# Shaping a nanobody against a DUF5615 protein

The target, from a DUF5615 domain-containing protein of Halobacteria: MITFCTDEHVPSVFITTLRSNDYDVVRATDVFGEGTDDAQLLEYCGEHDRILLTHDKKDFSGTIGETVAHAGIVIYTDPVFLRRDPETAVRTLDRIFDHYPQKELANKRIWLDQWRT

The starting binder, a 118-residue nanobody: QVQLVESGGGLVQPGGSLRLSCAASGFSLSNYNVNWYRQVPGQGLEWVTSINDDGYTAYADSVKGRFTVSRDNPKSTVSLQMNSLKPEDTGVYYCMALDTDDPQEYHWGQGTQVTVSS

The two are predicted to dock like this:
Amino acid sequence: MITFCTDEHVPSVFITTLRSNDYDVVRATDVFGEGTDDAQLLEYCGEHDRILLTHDKKDFSGTIGETVAHAGIVIYTDPVFLRRDPETAVRTLDRIFDHYPQKELANKRIWLDQWRT
Amino acid sequence: QVQLVESGGGLVQPGGSLRLSCAASGFSLSNYNVNWYRQVPGQGLEWVTSINDDGYTAYADSVKGRFTVSRDNPKSTVSLQMNSLKPEDTGVYYCMALDTDDPQEYHWGQGTQVTVSS
Repeated sequence: MITFCTDEHVPSVFITTLRSNDYDVVRATDVFGEGTDDAQLLEYCGEHDRILLTHDKKDFSGTIGETVAHAGIVIYTDPVFLRRDPETAVRTLDRIFDHYPQKELANKRIWLDQWRT
Repeated sequence: QVQLVESGGGLVQPGGSLRLSCAASGFSLSNYNVNWYRQVPGQGLEWVTSINDDGYTAYADSVKGRFTVSRDNPKSTVSLQMNSLKPEDTGVYYCMALDTDDPQEYHWGQGTQVTVSS
């Protein structure tokens, strides 16, 4: 079972769809409330062996993602995709994990967009 | 005023080419991810391609090898070069720009019509 943590911006319909498809998802807002610091969130995910699912923030695509040890980051550029077509978005994630065991994502960043069809 | 405007659409024969432009005014695209969509008759909105703020690209399978997206941040534009056009590429093409720091700050263009017909 793949384990995720999501930032506060991931659409609720996508989180529900993930959970219905055997993904274990914890929301950042359930742990920290609103306004969580990006480095703190990524550190929490690493400590709990959860992949961070987030939109393309500069900090996660740049310095924080390069310097803070973590369990993997999956980054998307298109929240409309997740909201309007959540089942296809889950199938896109399935393709990623068909190629990579979750533990191989440690300290890596994966762009969801490059796995879309 | 902040605007995102597509241009470059038109009527073209199968096998032809068009170059679409997505131009920002009132803001800079340098910190934005840009996605192209098309409204295909009878199919709703279809994703075409993405280009992130660092220039990484992704393409729908239906357009790979035929379409090329690029960005010119100093000019606040993203371009979509469409080659080997087919009738199924007919539709209204929209660009969407998403701020990399705020996923609720995104802009849609008005669309530009592309028609591929003999």

The site includes the target's His9, the stretches from His55 to Ser61 and Thr77 to Arg84, and the C-terminal segment from Trp111 to Thr117. The binder's CDR1 meets target Asp56, Lys58, Thr77 and Asp78. CDR2 covers target Trp111, Asp113 and Gln114, while CDR3 reaches target His9, His55 and Pro79. The framework takes part too, with binder Tyr37 hydrogen-bonding to target Asp78 and binder Trp47 resting against target Arg116.

All structures and binding effects described here are computed predictions, not laboratory measurements. Numbering is sequential along each chain, with no antibody scheme. Each variant is made from, and compared with, the best design so far, called the parent.

## 1. N33D

What does N33D do to the predicted strength of the complex?

Result: It strengthens it, and the variant becomes the parent. In CDR1, Asn33 hydrogen-bonds to target Asp56 and lies against both Asp56 and Thr77. Aspartate keeps the packing but trades the bond for a close pairing of negative charges, which is normally unfavorable. Binder Thr100 gains a contact with target Asp56, though the contacts do not fully explain the improvement.

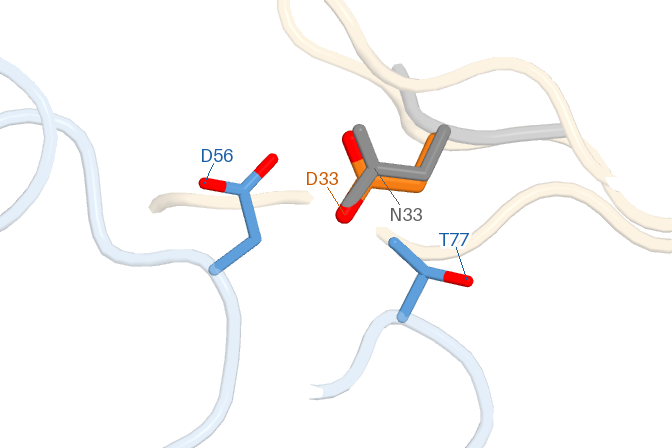
N33D beside Asp56 and Thr77, with the old side chain gray, the new one orange and target residues blue. In every panel, a dashed line is a polar contact in that particular model; a bond that most other predictions lack is treated as absent in the text.

## 2. T100G

What is the predicted effect of T100G on binding to the target?

Result: Strongly negative. Thr100 in CDR3 makes a backbone hydrogen bond to target His55 and touches target Asp56. With glycine, the complex has no reliable modelled arrangement. Glycine could still make a backbone bond, so lost packing or a looser loop may be responsible.

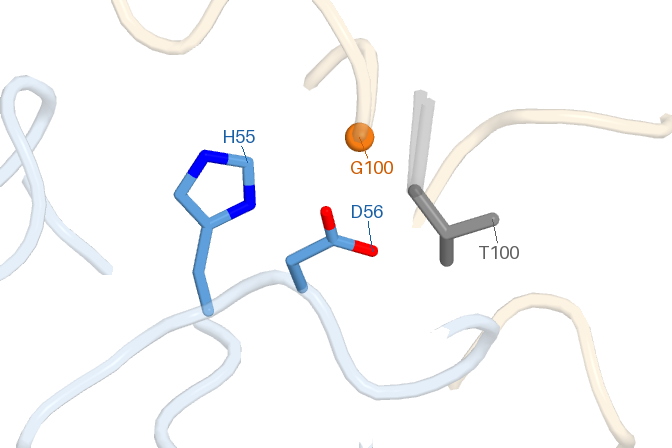
T100G with target His55 and Asp56.

## 3. N35L

What is N35L likely to do to binding?

Result: It is predicted to diminish it greatly. Asn35 in CDR1 hydrogen-bonds to the backbone and side chain of target Thr77 and sits against target Asp78. Leucine is similar in size, but its side chain cannot form these bonds, which may be why the variant finds no dependable fit.

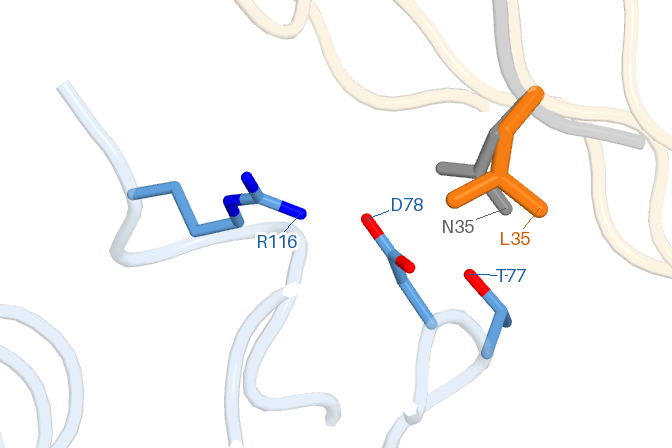
N35L laid onto the parent's pose, with target Thr77, Asp78 and Arg116.

## 4. P103R

How would you sum up the modelled binding consequence of P103R?

Result: A steep decline. Pro103 in CDR3 nestles against target His9 and His55, whereas the arginine variant cannot be placed with confidence. A long, charged side chain probably substitutes poorly for a compact ring that also restrains the loop.

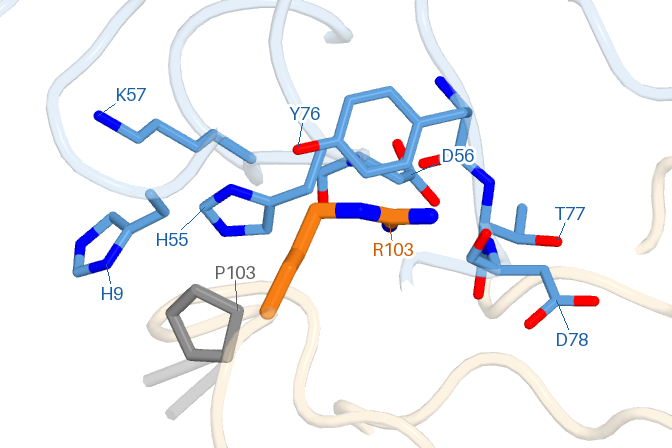
P103R overlaid on the parent's pose, near target His9, His55, Asp56 and Asp78.

## 5. P103I

Is P103I predicted to be deleterious to binding?

Result: Yes, severely. Isoleucine keeps proline's contact with target His9 but loses target His55. Binder Asn35 also stops packing against target Asp78, and binder Tyr106 loses a hydrogen bond to target Arg83. Together with the arginine result, this suggests that proline's shape and rigidity matter more than hydrophobicity alone.

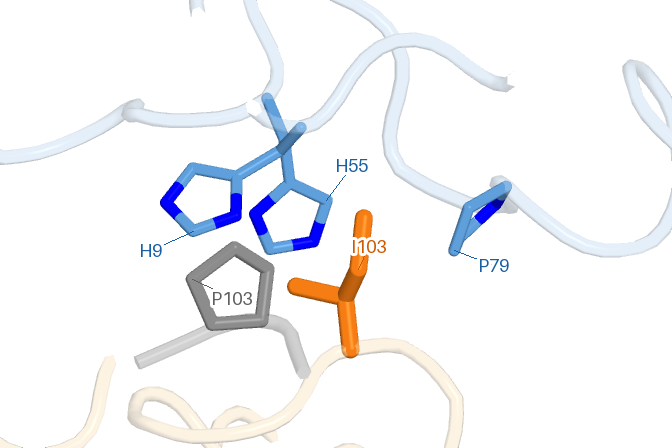
P103I with target His9, His55 and Pro79.

## 6. T100S

What does T100S do to the computed strength of the complex?

Result: It weakens it greatly. The parent's contacts from Thr100 to target His55 and Asp56 give way to an uncertain binding mode. Serine retains the hydroxyl but, like glycine, lacks threonine's methyl branch. That branch may supply packing or hold CDR3 in shape.

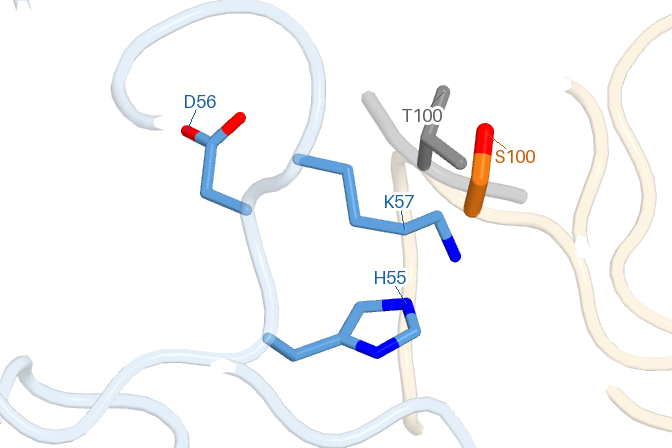
T100S with target His55, Asp56 and Lys57.

## 7. A58Y

What effect is A58Y expected to have on binding?

Result: A very negative one. Binder Ala58 in CDR2 fits against target Asp113 and Gln114. With tyrosine, no convincing complex emerges, plausibly because an aromatic ring needs much more room than alanine's methyl group.

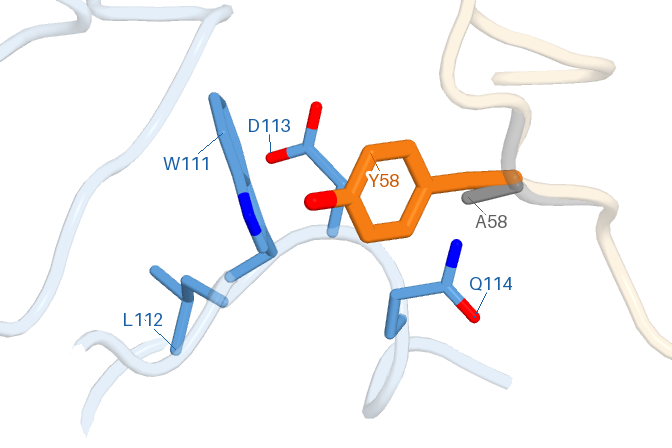
A58Y laid onto the parent's pose, beside target Trp111, Leu112, Asp113 and Gln114.

## 8. L98Q

How is L98Q likely to change binding?

Result: It is predicted to diminish it. Glutamine, like Leu98 in CDR3, touches target Pro79, and binder Ser50 gains a hydrogen bond to target Thr77. However, binder Asn35 loses a bond to that threonine, and binder Tyr106 loses its contacts with target Val80 and Arg83. A polar amide may suit the nonpolar proline ring less well and unsettle its neighbors.

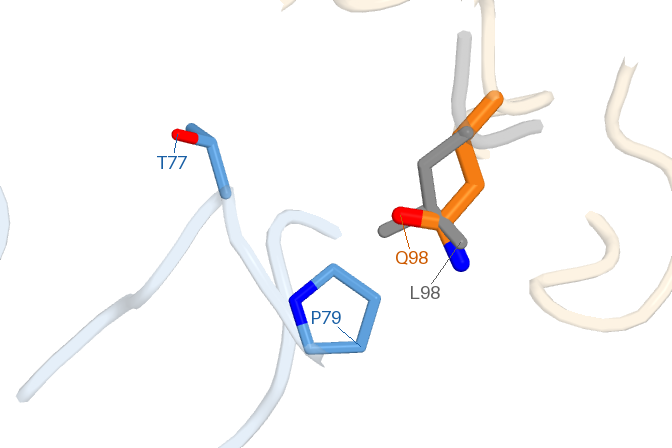
L98Q with target Thr77 and Pro79.

## 9. N52Y

In brief, what is the predicted binding consequence of N52Y?

Result: A large decline. Asn52 in CDR2 lies against target Trp111. Although tyrosine can in principle stack with tryptophan, this variant has no well-defined position on the target. The ring may fit poorly in a space suited to a small amide.

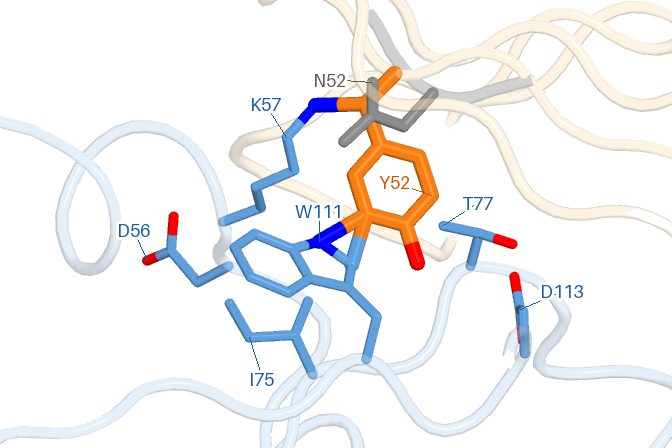
N52Y near target Asp56, Thr77, Trp111 and Asp113.

## 10. Y106R

Is Y106R expected to harm binding?

Result: Yes, greatly. Tyr106 in CDR3 leans on target Val80 and hydrogen-bonds to target Arg83. Arginine leaves the docking uncertain. It would bring a positive charge near target Arg83, making repulsion a reasonable explanation.

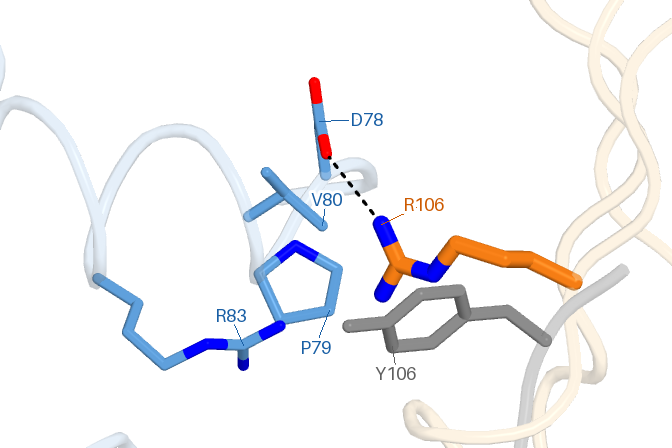
Y106R with target Asp78, Pro79, Val80 and Arg83.

## 11. Y106E

What does Y106E do to the modelled strength of the complex?

Result: It strengthens it greatly, making N33D+Y106E the parent. Glutamate gives up tyrosine's packing against target Val80 and replaces the hydrogen bond to target Arg83 with a salt bridge. Binder Tyr37 and Trp108 now cover that valine, and binder Ser50 gains a hydrogen bond to target Thr77. The contrast with arginine suggests that complementary charge drives the gain.

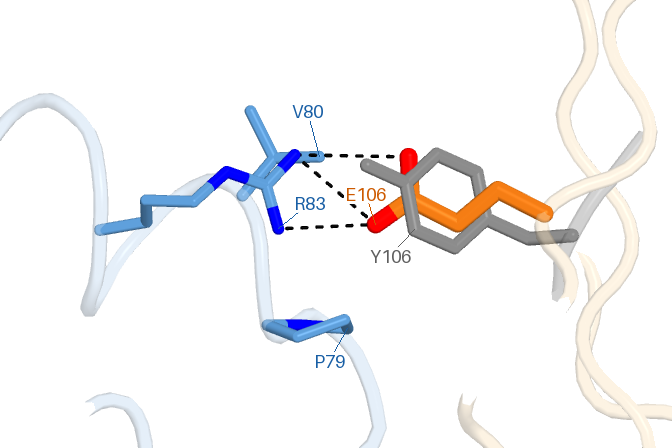
Y106E with target Pro79, Val80 and Arg83.

## 12. S50Y

What is the predicted effect of S50Y on binding?

Result: Negative. Ser50 in CDR2 hydrogen-bonds to target Thr77 and Asp113. Tyrosine instead bonds to target Asp56 and presses against Asp56 and Thr77. Binder Trp47, Asn52 and Asp53 gain contacts, but binder Asp33 loses its packing and binder Asn35 loses a bond to target Thr77. The ring seems to displace interactions worth more than those it adds.

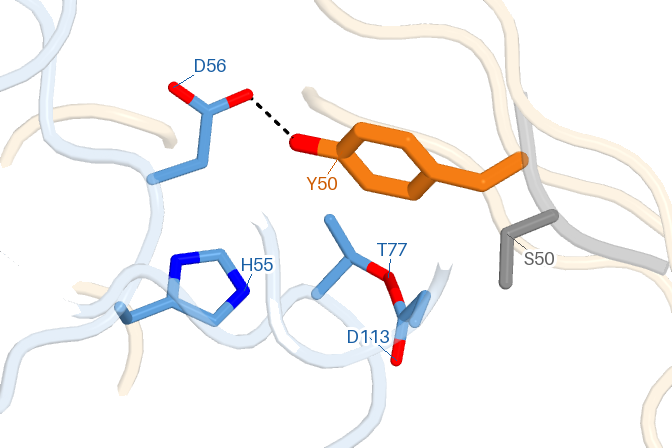
S50Y with target His55, Asp56, Thr77 and Asp113.

## 13. D53Y

What is D53Y likely to do to binding?

Result: It is predicted to enhance it, so N33D+D53Y+Y106E becomes the parent. Asp53 in CDR2 forms a salt bridge with target Lys58 but sits near the negative target Asp56. Tyrosine lies against both and hydrogen-bonds to target Ser61.

Binder Asn31 and Asn52 gain hydrogen bonds to target Lys58 and Asp56, respectively. Binder Ser50 loses its bond to target Thr77, and binder Asp54 its salt bridge to target Lys58. Reduced repulsion and the new contacts apparently outweigh the losses.

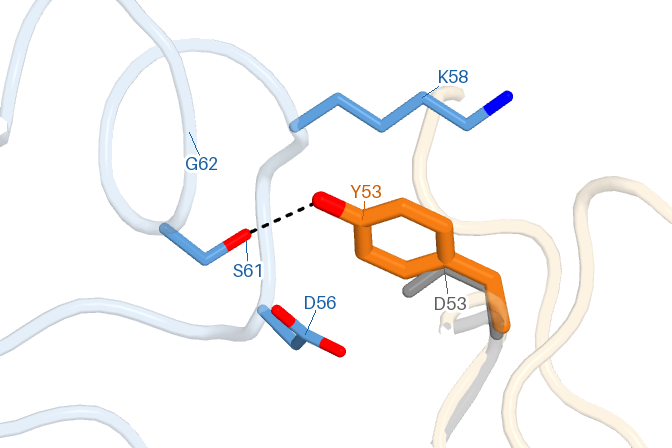
D53Y with target Asp56, Lys58, Ser61 and Gly62.

## 14. N52A

How would you describe the computed binding consequence of N52A?

Result: A sharp decline. In this parent, binder Asn52 both hydrogen-bonds to target Asp56 and touches target Trp111. Alanine makes no lasting contact, and binder Ala58 parts from target Gln114. A methyl group cannot supply the bond and is probably too short for the packing.

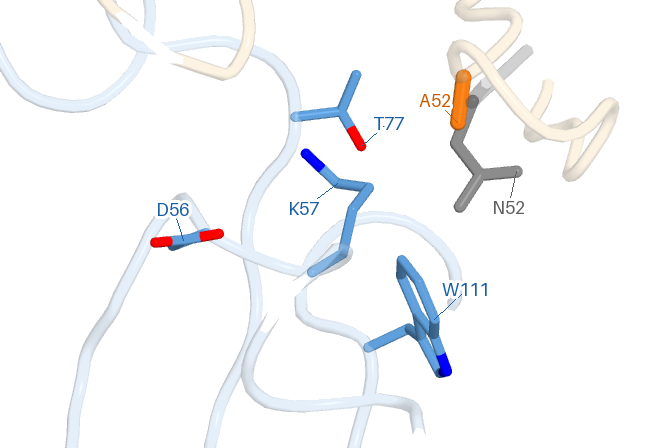
N52A with target Asp56, Lys57, Thr77 and Trp111.

## 15. A58S

Is A58S deleterious to predicted binding?

Result: Yes, highly. Binder Ala58 rests against target Asp113 and Gln114, and adding just a hydroxyl leaves no trustworthy model of the complex. Since tyrosine also fares badly, this spot appears to favor a very small, nonpolar side chain.

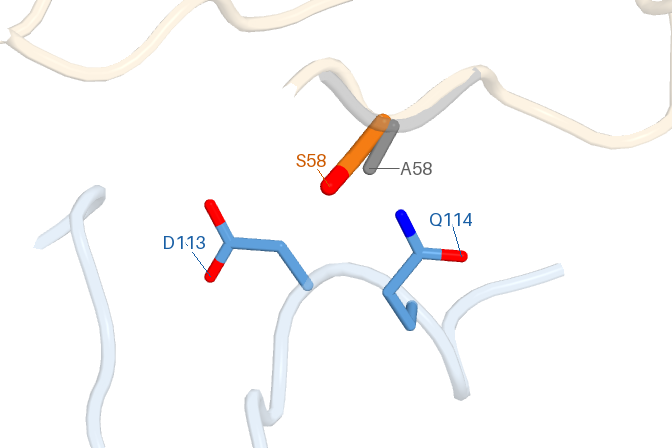
A58S overlaid on the parent's pose, with target Asp113 and Gln114.

## 16. S30R

What does S30R do to the predicted strength of the complex?

Result: Nothing notable, and the parent is retained. Ser30 in CDR1 only grazes target Lys58, and arginine finds no consistent partner. The position probably lies at the rim of the interface, where a long side chain can point into solvent.

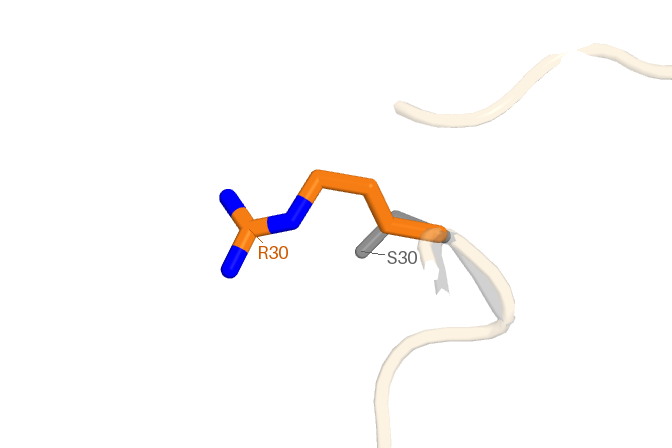
S30R, with no target residue near enough to be drawn.

## 17. N52L

What is the modelled effect of N52L on binding?

Result: Strongly negative. Leucine roughly matches the size of binder Asn52 and might be able to touch target Trp111, but it cannot keep the hydrogen bond to target Asp56. The variant lacks a credible docked structure. Alongside tyrosine and alanine, it suggests that both size and polarity matter here.

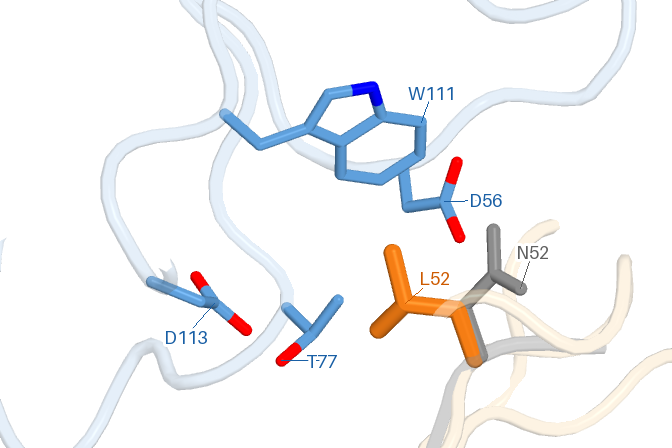
N52L laid onto the parent's pose, with target Asp56, Thr77, Trp111 and Asp113.

## 18. E106S

How is E106S likely to affect binding?

Result: It is expected to diminish it. Binder Glu106 pairs with target Arg83, whereas serine makes no persistent contact. Binder Thr100, Gln104 and Trp108 also lose their packing against target Asp56, His9 and Val80, respectively. The salt bridge may therefore help seat the whole of CDR3.

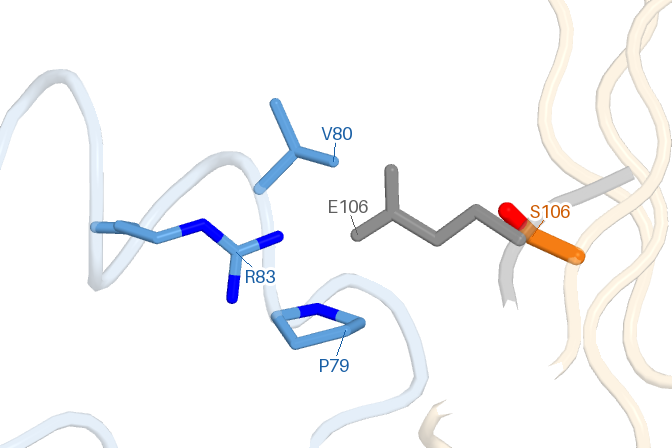
E106S with target Pro79, Val80 and Arg83.

## The resulting design

The best design is N33D+D53Y+Y106E: QVQLVESGGGLVQPGGSLRLSCAASGFSLSNYDVNWYRQVPGQGLEWVTSINYDGYTAYADSVKGRFTVSRDNPKSTVSLQMNSLKPEDTGVYYCMALDTDDPQEEHWGQGTQVTVSS

Its interface is modelled with confidence, and it is predicted to bind far better than the starting nanobody.

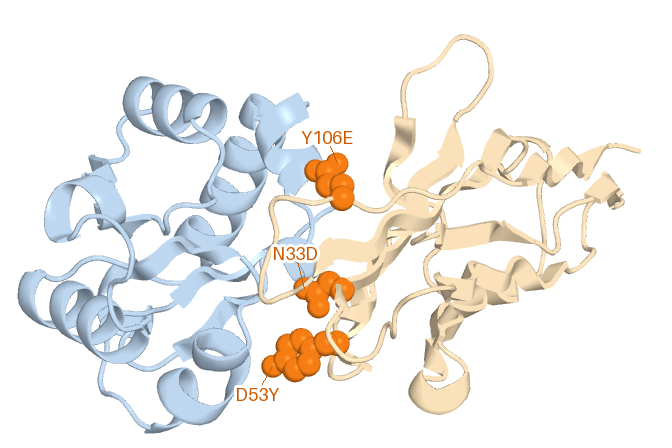
The whole final complex, with the target pale blue, the binder pale orange and the side chains changed by N33D+D53Y+Y106E as orange spheres.

## What this target wants from a binder

The predictions favor glutamate at binder position 106, facing target Arg83, and tyrosine at binder position 53, spanning target Asp56, Lys58 and Ser61. They also prefer aspartate to asparagine at binder position 33 despite the nearby target Asp56, so charge alone is an incomplete guide.

Much of the modelled interface rests on compact side chains. Binder Asn35, Ser50 and Asn52 supply small polar groups that hydrogen-bond to target Thr77, Asp113 and Asp56, respectively. Binder Ala58 offers a methyl group to target Asp113 and Gln114. In CDR3, the predictions favor nonpolar Leu98 against target Pro79, branched Thr100 beside target His55 and Asp56, and rigid Pro103 against target His9 and His55. Binder Tyr37, Trp47, Tyr56, Asp61 and Trp108 also make contacts, but no variant tests them.

The predictions argue against bulky rings at binder positions 50, 52 and 58, positive charge at 106, nonpolar replacements for the asparagines at 35 and 52, and giving up the proline at 103. Even T100S and A58S carry large predicted costs, so chemical similarity does not make a replacement safe at this site.